Interviewer: The target is a helix-turn-helix type 11 domain-containing protein from Gammaproteobacteria.

Target sequence: MTSKPSKTQTSFLRRLLVAHLIENDCNTVLKIVKATGMPRRTAQDTIKALHEIEVIIEQYSKGKYRVIDWGAVNKVWIENNLTHVCNVLSYPCVELELNRRTLE

Starting nanobody, numbered sequentially: QVQLVESGGGLVQAGGSLRLSCAVSGRYFEYSFVGWFRQAPGKEREFVAGISQRGGDTYVADSAKGRFTISRDNAKNSVYLQMDSLKPEDTALYYCAAAYVIFDDEIGLEGGYTYWGQGTQVTVSS

Designer: Every structure and binding outcome here is computed, and none is measured.

Interviewer: What does p.Tyr28Phe + p.Tyr31Asn do?

Designer: Predicted binding is sharply reduced, so the starting sequence remains the working design. In CDR1, Tyr28 lies against target Ile56, Ile68 and Asp69, hydrogen-bonding to the last, while Tyr31 covers target Glu58 and Ile68. The mutant gives up a hydroxyl at 28 and a ring at 31, but has no reliable pose to show which matters.

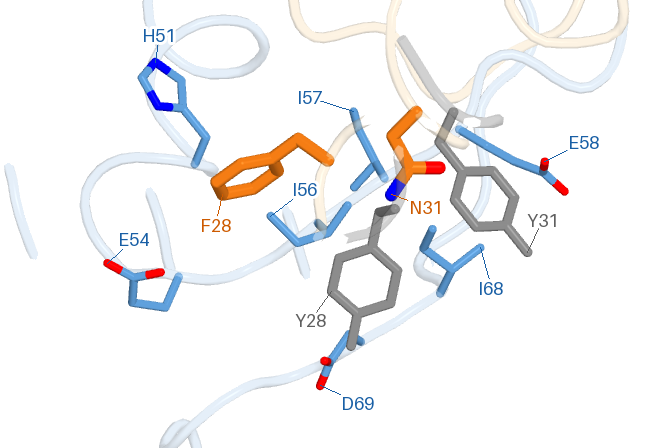
The p.Tyr28Phe + p.Tyr31Asn mutant is overlaid on the earlier pose near target Ile56, Glu58, Ile68 and Asp69, with old side chains gray, new ones orange and target residues blue. Here and below, any dashes link polar atoms that lie close in one sampled model; some don't hold up in repeat predictions, and the text doesn't count them.

Interviewer: And p.Tyr31Ala + p.Gly55Leu?

Designer: Computed binding goes up, and this becomes the working design. Ala31 only grazes the old tyrosine's partners, but Leu55 in CDR2 reaches target Gln59 and Ser61, where glycine made no lasting contact. Binder Arg27 also gains a salt bridge to target Asp69. These additions plausibly outweigh the lost ring.

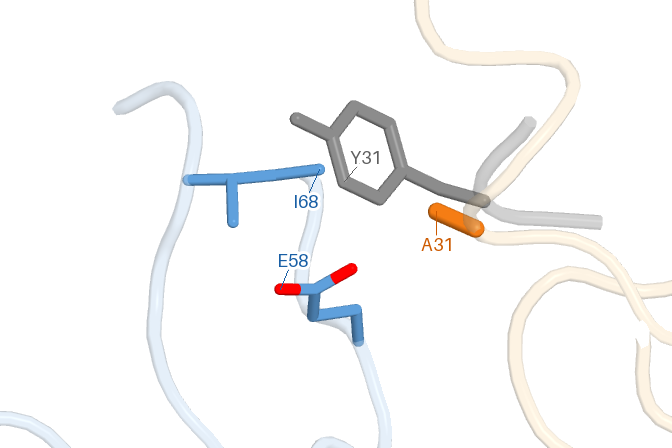
Mutation p.Tyr31Ala is shown beside target Glu58 and Ile68.

Interviewer: How about p.Tyr59Met + p.Tyr115Glu?

Designer: That is expected to hurt, so it is dropped. Tyr59 in CDR2 brushes target Lys62, and Tyr115 in CDR3 brushes target His51. Neither replacement keeps a steady contact, suggesting that even light aromatic contacts may contribute.

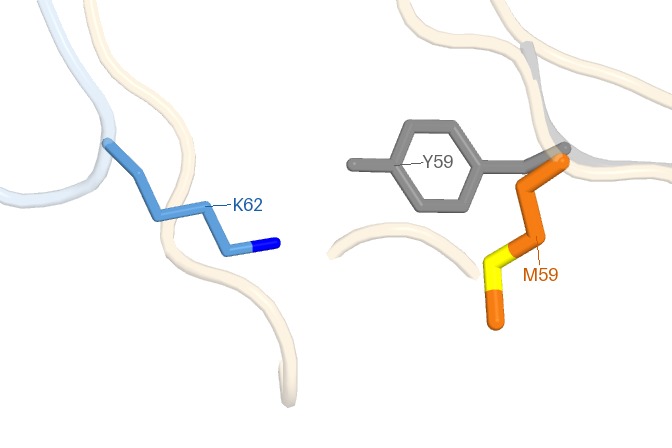
Mutation p.Tyr59Met is shown near target Lys62.

Interviewer: What about p.Ile102Tyr + p.Asp104Glu, in CDR3?

Designer: It is computed to be strongly unfavorable and is discarded. Tyr102 packs and forms a backbone hydrogen bond with target Gln59, which isoleucine only skimmed, and Glu104 retains the salt bridge to target Lys62. However, binder Val101 and Gly112 lose their backbone hydrogen bonds to target Lys48. The loop may be trading away its better grip.

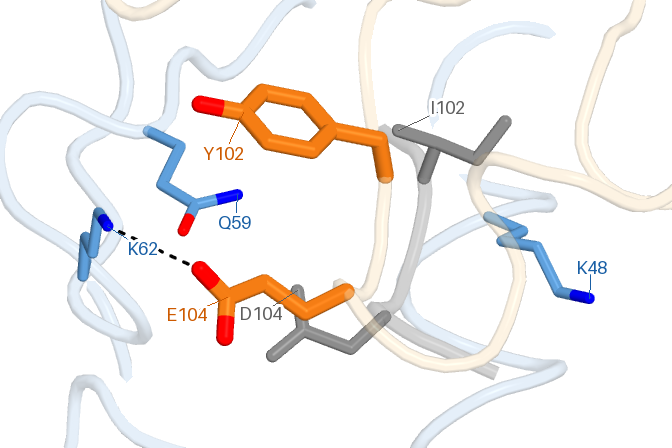
Mutations p.Ile102Tyr + p.Asp104Glu appear with target Lys48, Gln59 and Lys62.

Interviewer: How does p.Arg27Lys + p.Val101Trp fare?

Designer: Computed binding falls steeply, leaving the working design as it is. Arg27 normally pairs with target Asp69, and Val101 nestles among target Ile47, Lys48 and Ile57. Lysine keeps the charge, whereas tryptophan adds considerable bulk. Crowding is plausible, but no dependable pose emerges to confirm it.

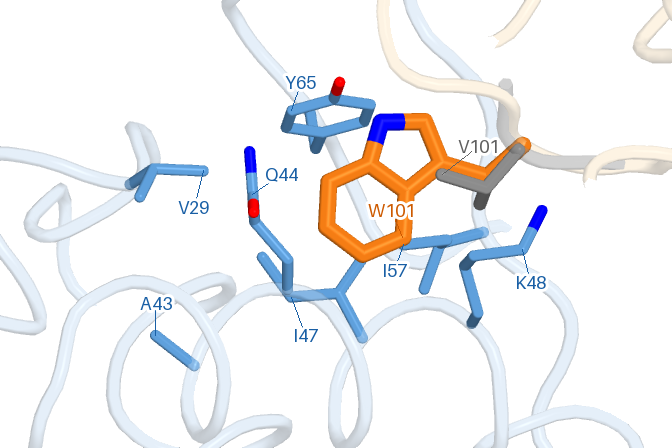
Mutation p.Val101Trp is superimposed on the earlier pose among target Ile47, Lys48 and Ile57.

Interviewer: And p.Val101Ile + p.Phe103Asp?

Designer: Predicted binding is greatly reduced, and neither is kept. Phe103 spans target Gln44, Ile47 and Lys48; aspartate holds only Lys48, albeit with a salt bridge. Ile101 reaches target Glu58 and Tyr65 but loses Ile47, and the backbone bonds to Lys48 disappear. A charge pair seems a poor substitute for covering this helix's nonpolar surface.

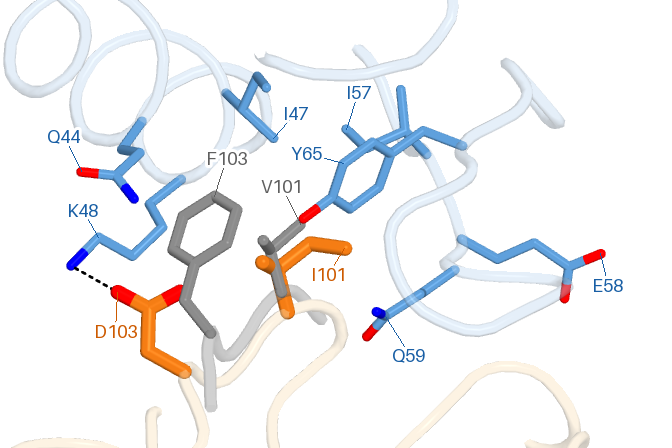
Mutations p.Val101Ile + p.Phe103Asp are drawn with target Gln44, Ile47, Lys48 and Tyr65.

Interviewer: What happens with p.Leu55Met + p.Ile102Phe?

Designer: The pair is expected to hurt badly and is set aside. Met55 adds target Tyr60 to leucine's contacts, and Phe102 makes backbone hydrogen bonds to target Gln59 and Tyr65. Yet binder Val101 and Gly112 again release their bonds to target Lys48. Both mutants with a ring at 102 share that loss, hinting that it displaces CDR3.

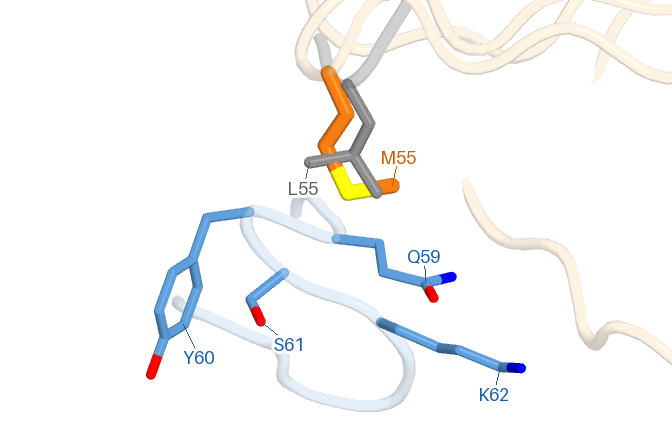
Mutation p.Leu55Met is shown along target Gln59, Tyr60 and Ser61.

Interviewer: What of p.Tyr28Arg + p.Gln53Met?

Designer: Predicted binding is improved, and both join the working design. Arg28 still rests on target Ile56 and Ile68, exchanging tyrosine's hydrogen bond to Asp69 for one to the Ile68 backbone. Binder Arg27 gains packing, a hydrogen bond and a salt bridge with target Glu54. Position 53 in CDR2 has no steady contact either way, so I suspect arginine's fit to this acidic neighborhood.

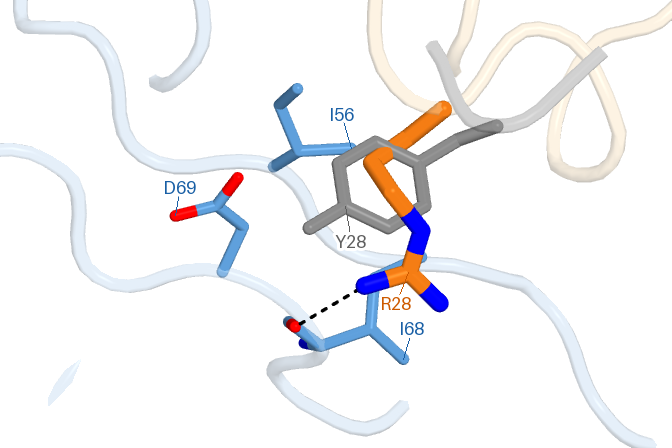
Mutation p.Tyr28Arg appears beside target Ile56, Ile68 and Asp69.

Interviewer: And p.Arg54His + p.Asp104Glu?

Designer: Computed binding goes down a long way, so both are dropped. Arg54 in CDR2 packs and forms a salt bridge with target Glu58, which histidine hardly reaches. Glu104 still pairs with target Lys62. The pose shifts, bringing binder Phe29 onto target Ile56 but pulling binder Gln1 and Arg27 out of hydrogen bonds with target Glu54. That rearrangement may be the cost.

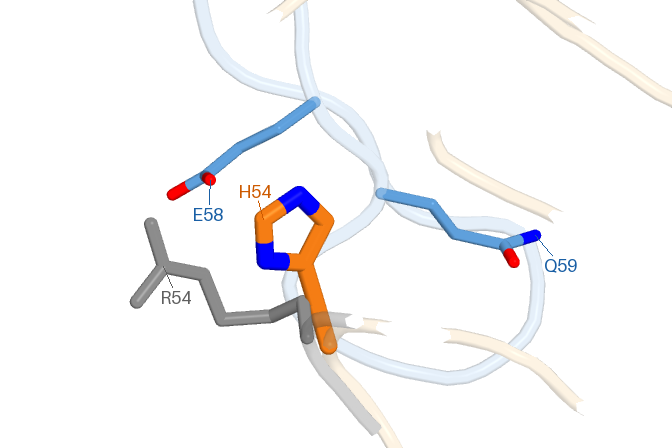
Mutation p.Arg54His is shown with target Glu58 and Gln59.

Interviewer: How does p.Thr114Ser + p.Tyr115Leu compare?

Designer: It is computed to be highly unfavorable and is not retained. Both CDR3 positions lose their faint contact with target His51. Binder Tyr59 gains a hydrogen bond to target Lys62, but Gln1 and Arg27 lose theirs to target Glu54. These peripheral residues may help position the nanobody.

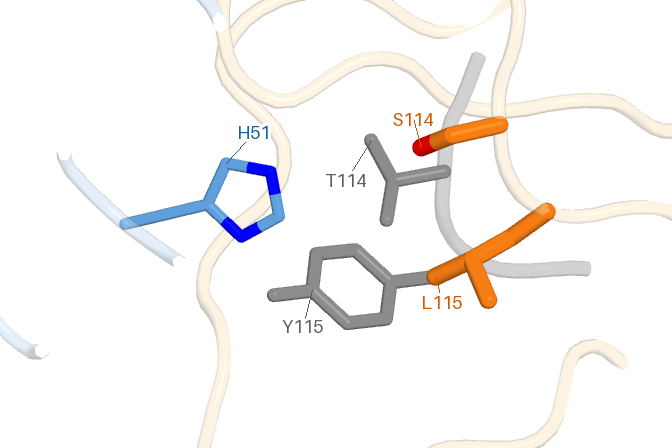
Mutations p.Thr114Ser + p.Tyr115Leu are drawn near target His51.

Interviewer: What about p.Ala31Arg + p.Leu55Tyr?

Designer: Predicted binding is much reduced, and the working design stands. Ala31 now sits against target Glu58, and Leu55 against target Gln59 and Ser61. Arginine could in principle pair with that glutamate, but both replacements are bulkier, and the pose is too uncertain to interpret.

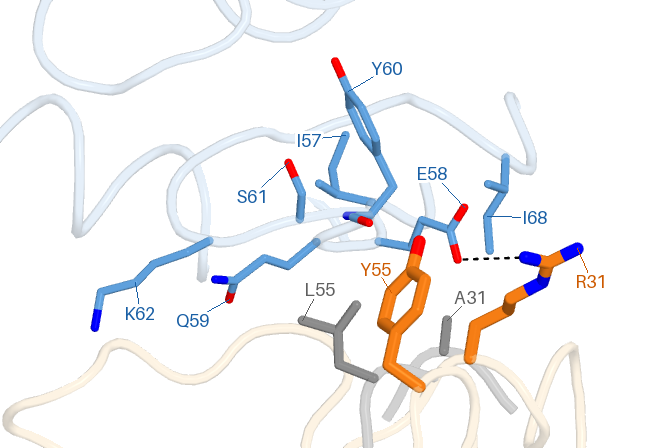
Mutations p.Ala31Arg + p.Leu55Tyr are overlaid on the earlier pose along target Glu58, Gln59 and Ser61.

Interviewer: And p.Tyr100Met + p.Phe103Leu?

Designer: These are expected to hurt severely and are left behind. In CDR3, Tyr100 covers target His51 and Ile56, while Phe103 covers target Val29, Gln44, Ile47 and Lys48. The mutant has no convincing placement. Both replacements are hydrophobic, so ring size or shape probably matters at one site or both.

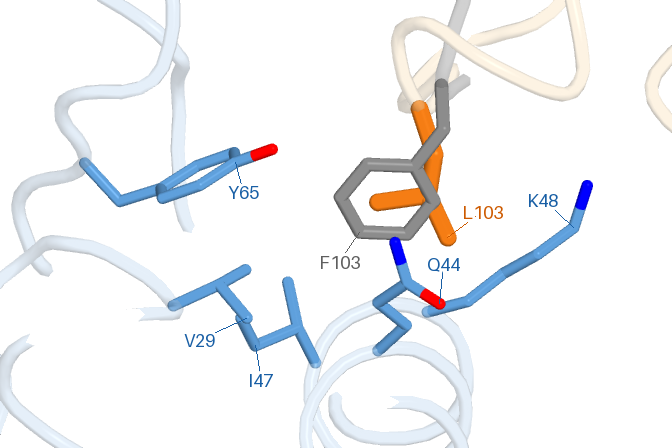
Mutation p.Phe103Leu is laid onto the earlier pose beside target Val29, Gln44, Ile47 and Lys48.

Interviewer: What comes of p.Leu55Phe + p.Asp104Gly?

Designer: Computed binding drops markedly, so neither carries forward. Phe55 keeps target Gln59 and swaps Ser61 for Tyr60, while Gly104 forfeits the salt bridge to target Lys62. Binder Ala31 also slips off target Glu58, and Tyr100 off target His51, suggesting a wider loosening.

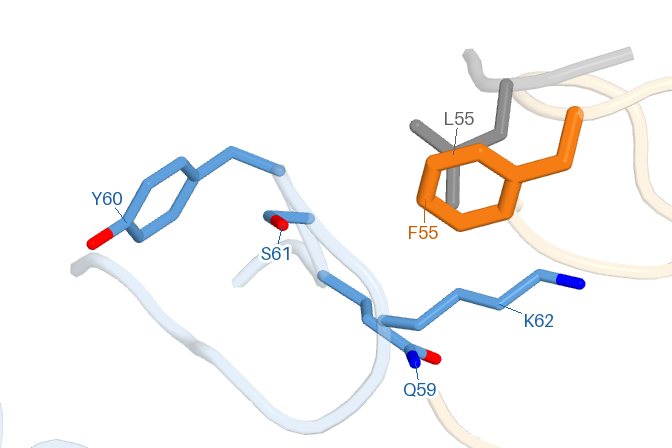
Mutation p.Leu55Phe is shown with target Gln59, Tyr60, Ser61 and Lys62.

Interviewer: How about p.Arg28Tyr + p.Leu55Arg?

Designer: That is computed to be very unfavorable and is discarded. Arg55 replaces leucine's packing with a hydrogen bond to the target Gln59 backbone. Tyr28 touches target Ile68 and Asp69 but lacks arginine's hydrogen bond, and binder Arg27 loses target Glu54. That reverses the earlier gain, suggesting Arg28 helps place its neighbor.

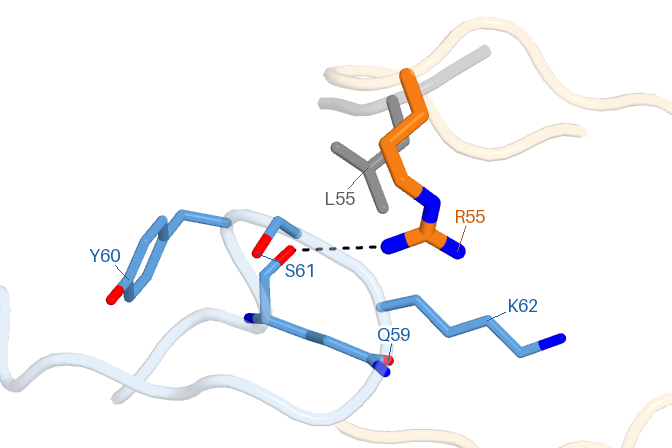
Mutation p.Leu55Arg appears alongside target Gln59, Tyr60 and Ser61.

Interviewer: And p.Arg28Ile + p.Phe103Gly?

Designer: Predicted binding is heavily reduced, and both are dropped. Isoleucine's side chain cannot reproduce Arg28's hydrogen bond to target Ile68, and glycine removes the ring covering target Val29 and Ile47. With no trustworthy pose, their effects cannot be separated.

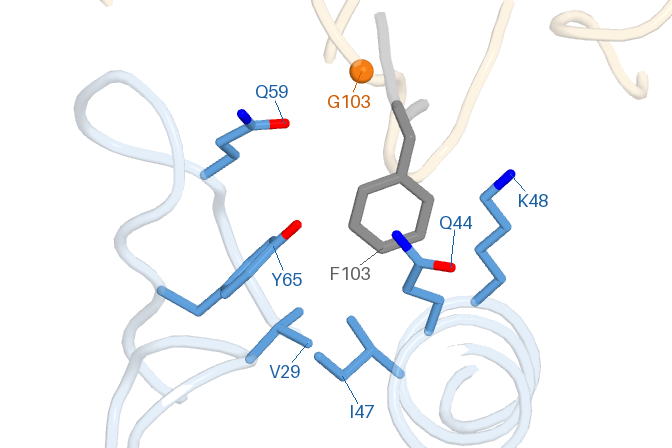
Mutation p.Phe103Gly is superimposed on the earlier pose near target Val29, Gln44, Ile47 and Lys48.

Interviewer: What does p.Tyr100Phe + p.Asp104Val give?

Designer: Computed binding goes down, so the working design stays. Phe100 keeps target Ile56 but loses His51, and nonpolar Val104 cannot pair with target Lys62. Either the missing hydroxyl or the missing charge could be responsible.

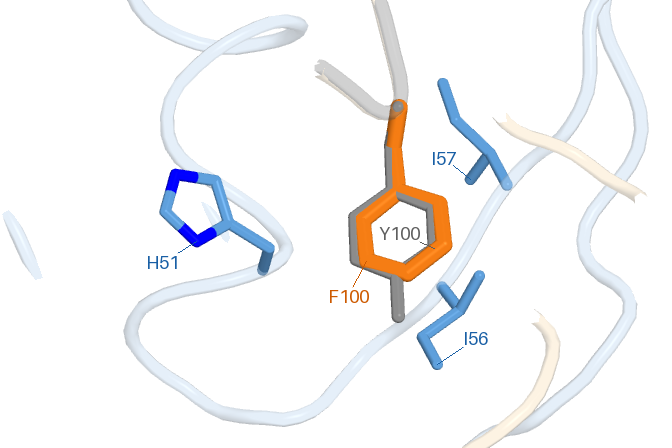
Mutation p.Tyr100Phe is drawn with target His51, Ile56 and Ile57.

Interviewer: And p.Ser32Leu + p.Arg54Pro?

Designer: The pair is expected to help and enters the working design. Pro54 stays against target Glu58 without arginine's salt bridge, while position 32 in CDR1 has no steady contact before or after. Binder Arg28 gains packing with target Asp69, and Gln1 loses its hydrogen bond to target Glu54. The contacts don't explain the improvement well; proline may stiffen CDR2.

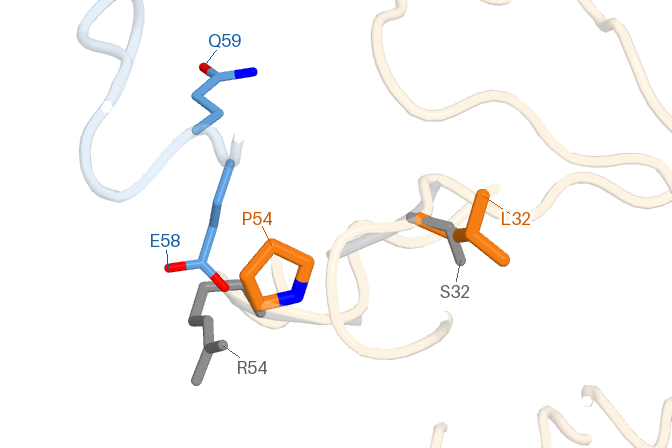
Mutations p.Ser32Leu + p.Arg54Pro are shown with target Glu58 and Gln59.

Interviewer: Which design is best overall?

Designer: That one, carrying p.Tyr28Arg + p.Tyr31Ala + p.Ser32Leu + p.Gln53Met + p.Arg54Pro + p.Gly55Leu. Its predicted binding is far better than the start's, with a confidently modelled interface.

Final sequence: QVQLVESGGGLVQAGGSLRLSCAVSGRRFEALFVGWFRQAPGKEREFVAGISMPLGDTYVADSAKGRFTISRDNAKNSVYLQMDSLKPEDTALYYCAAAYVIFDDEIGLEGGYTYWGQGTQVTVSS

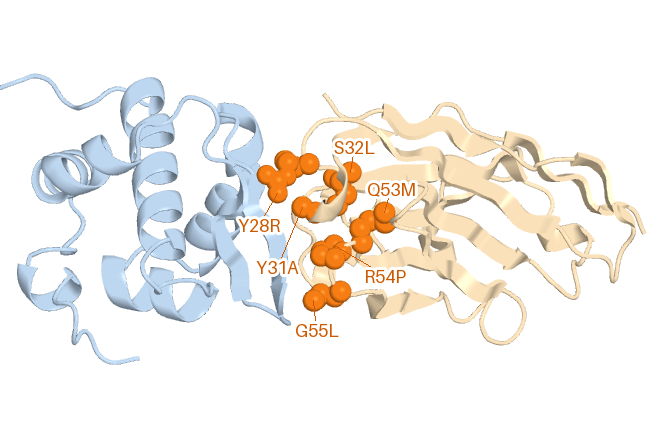
The final complex shows the target in pale blue and the binder in pale orange, with side chains that differ from the start as orange spheres.

Interviewer: What does this target want from a binder?

Designer: Mutations came in pairs, so individual preferences are inferred. The predictions favor the original CDR3: Tyr100 over target His51 and Ile56, compact Val101 and aromatic Phe103 around target Ile47, and Tyr115 by His51. Binder Glu106 and the Val101 and Gly112 backbones hold target Lys48, while Asp104 pairs with target Lys62.

Elsewhere, they favor arginines at binder 27 and 28 for the target's Glu54, Ile68 and Asp69 region, Ala31 and Pro54 against target Glu58, Leu55 along target Gln59 to Ser61, and Tyr59 by target Lys62. They argue against rings at binder 101 or 102, losing the rings at 100, 103 or 115, replacing Leu55 with larger residues, and gaining contacts at the expense of the backbone bonds to target Lys48.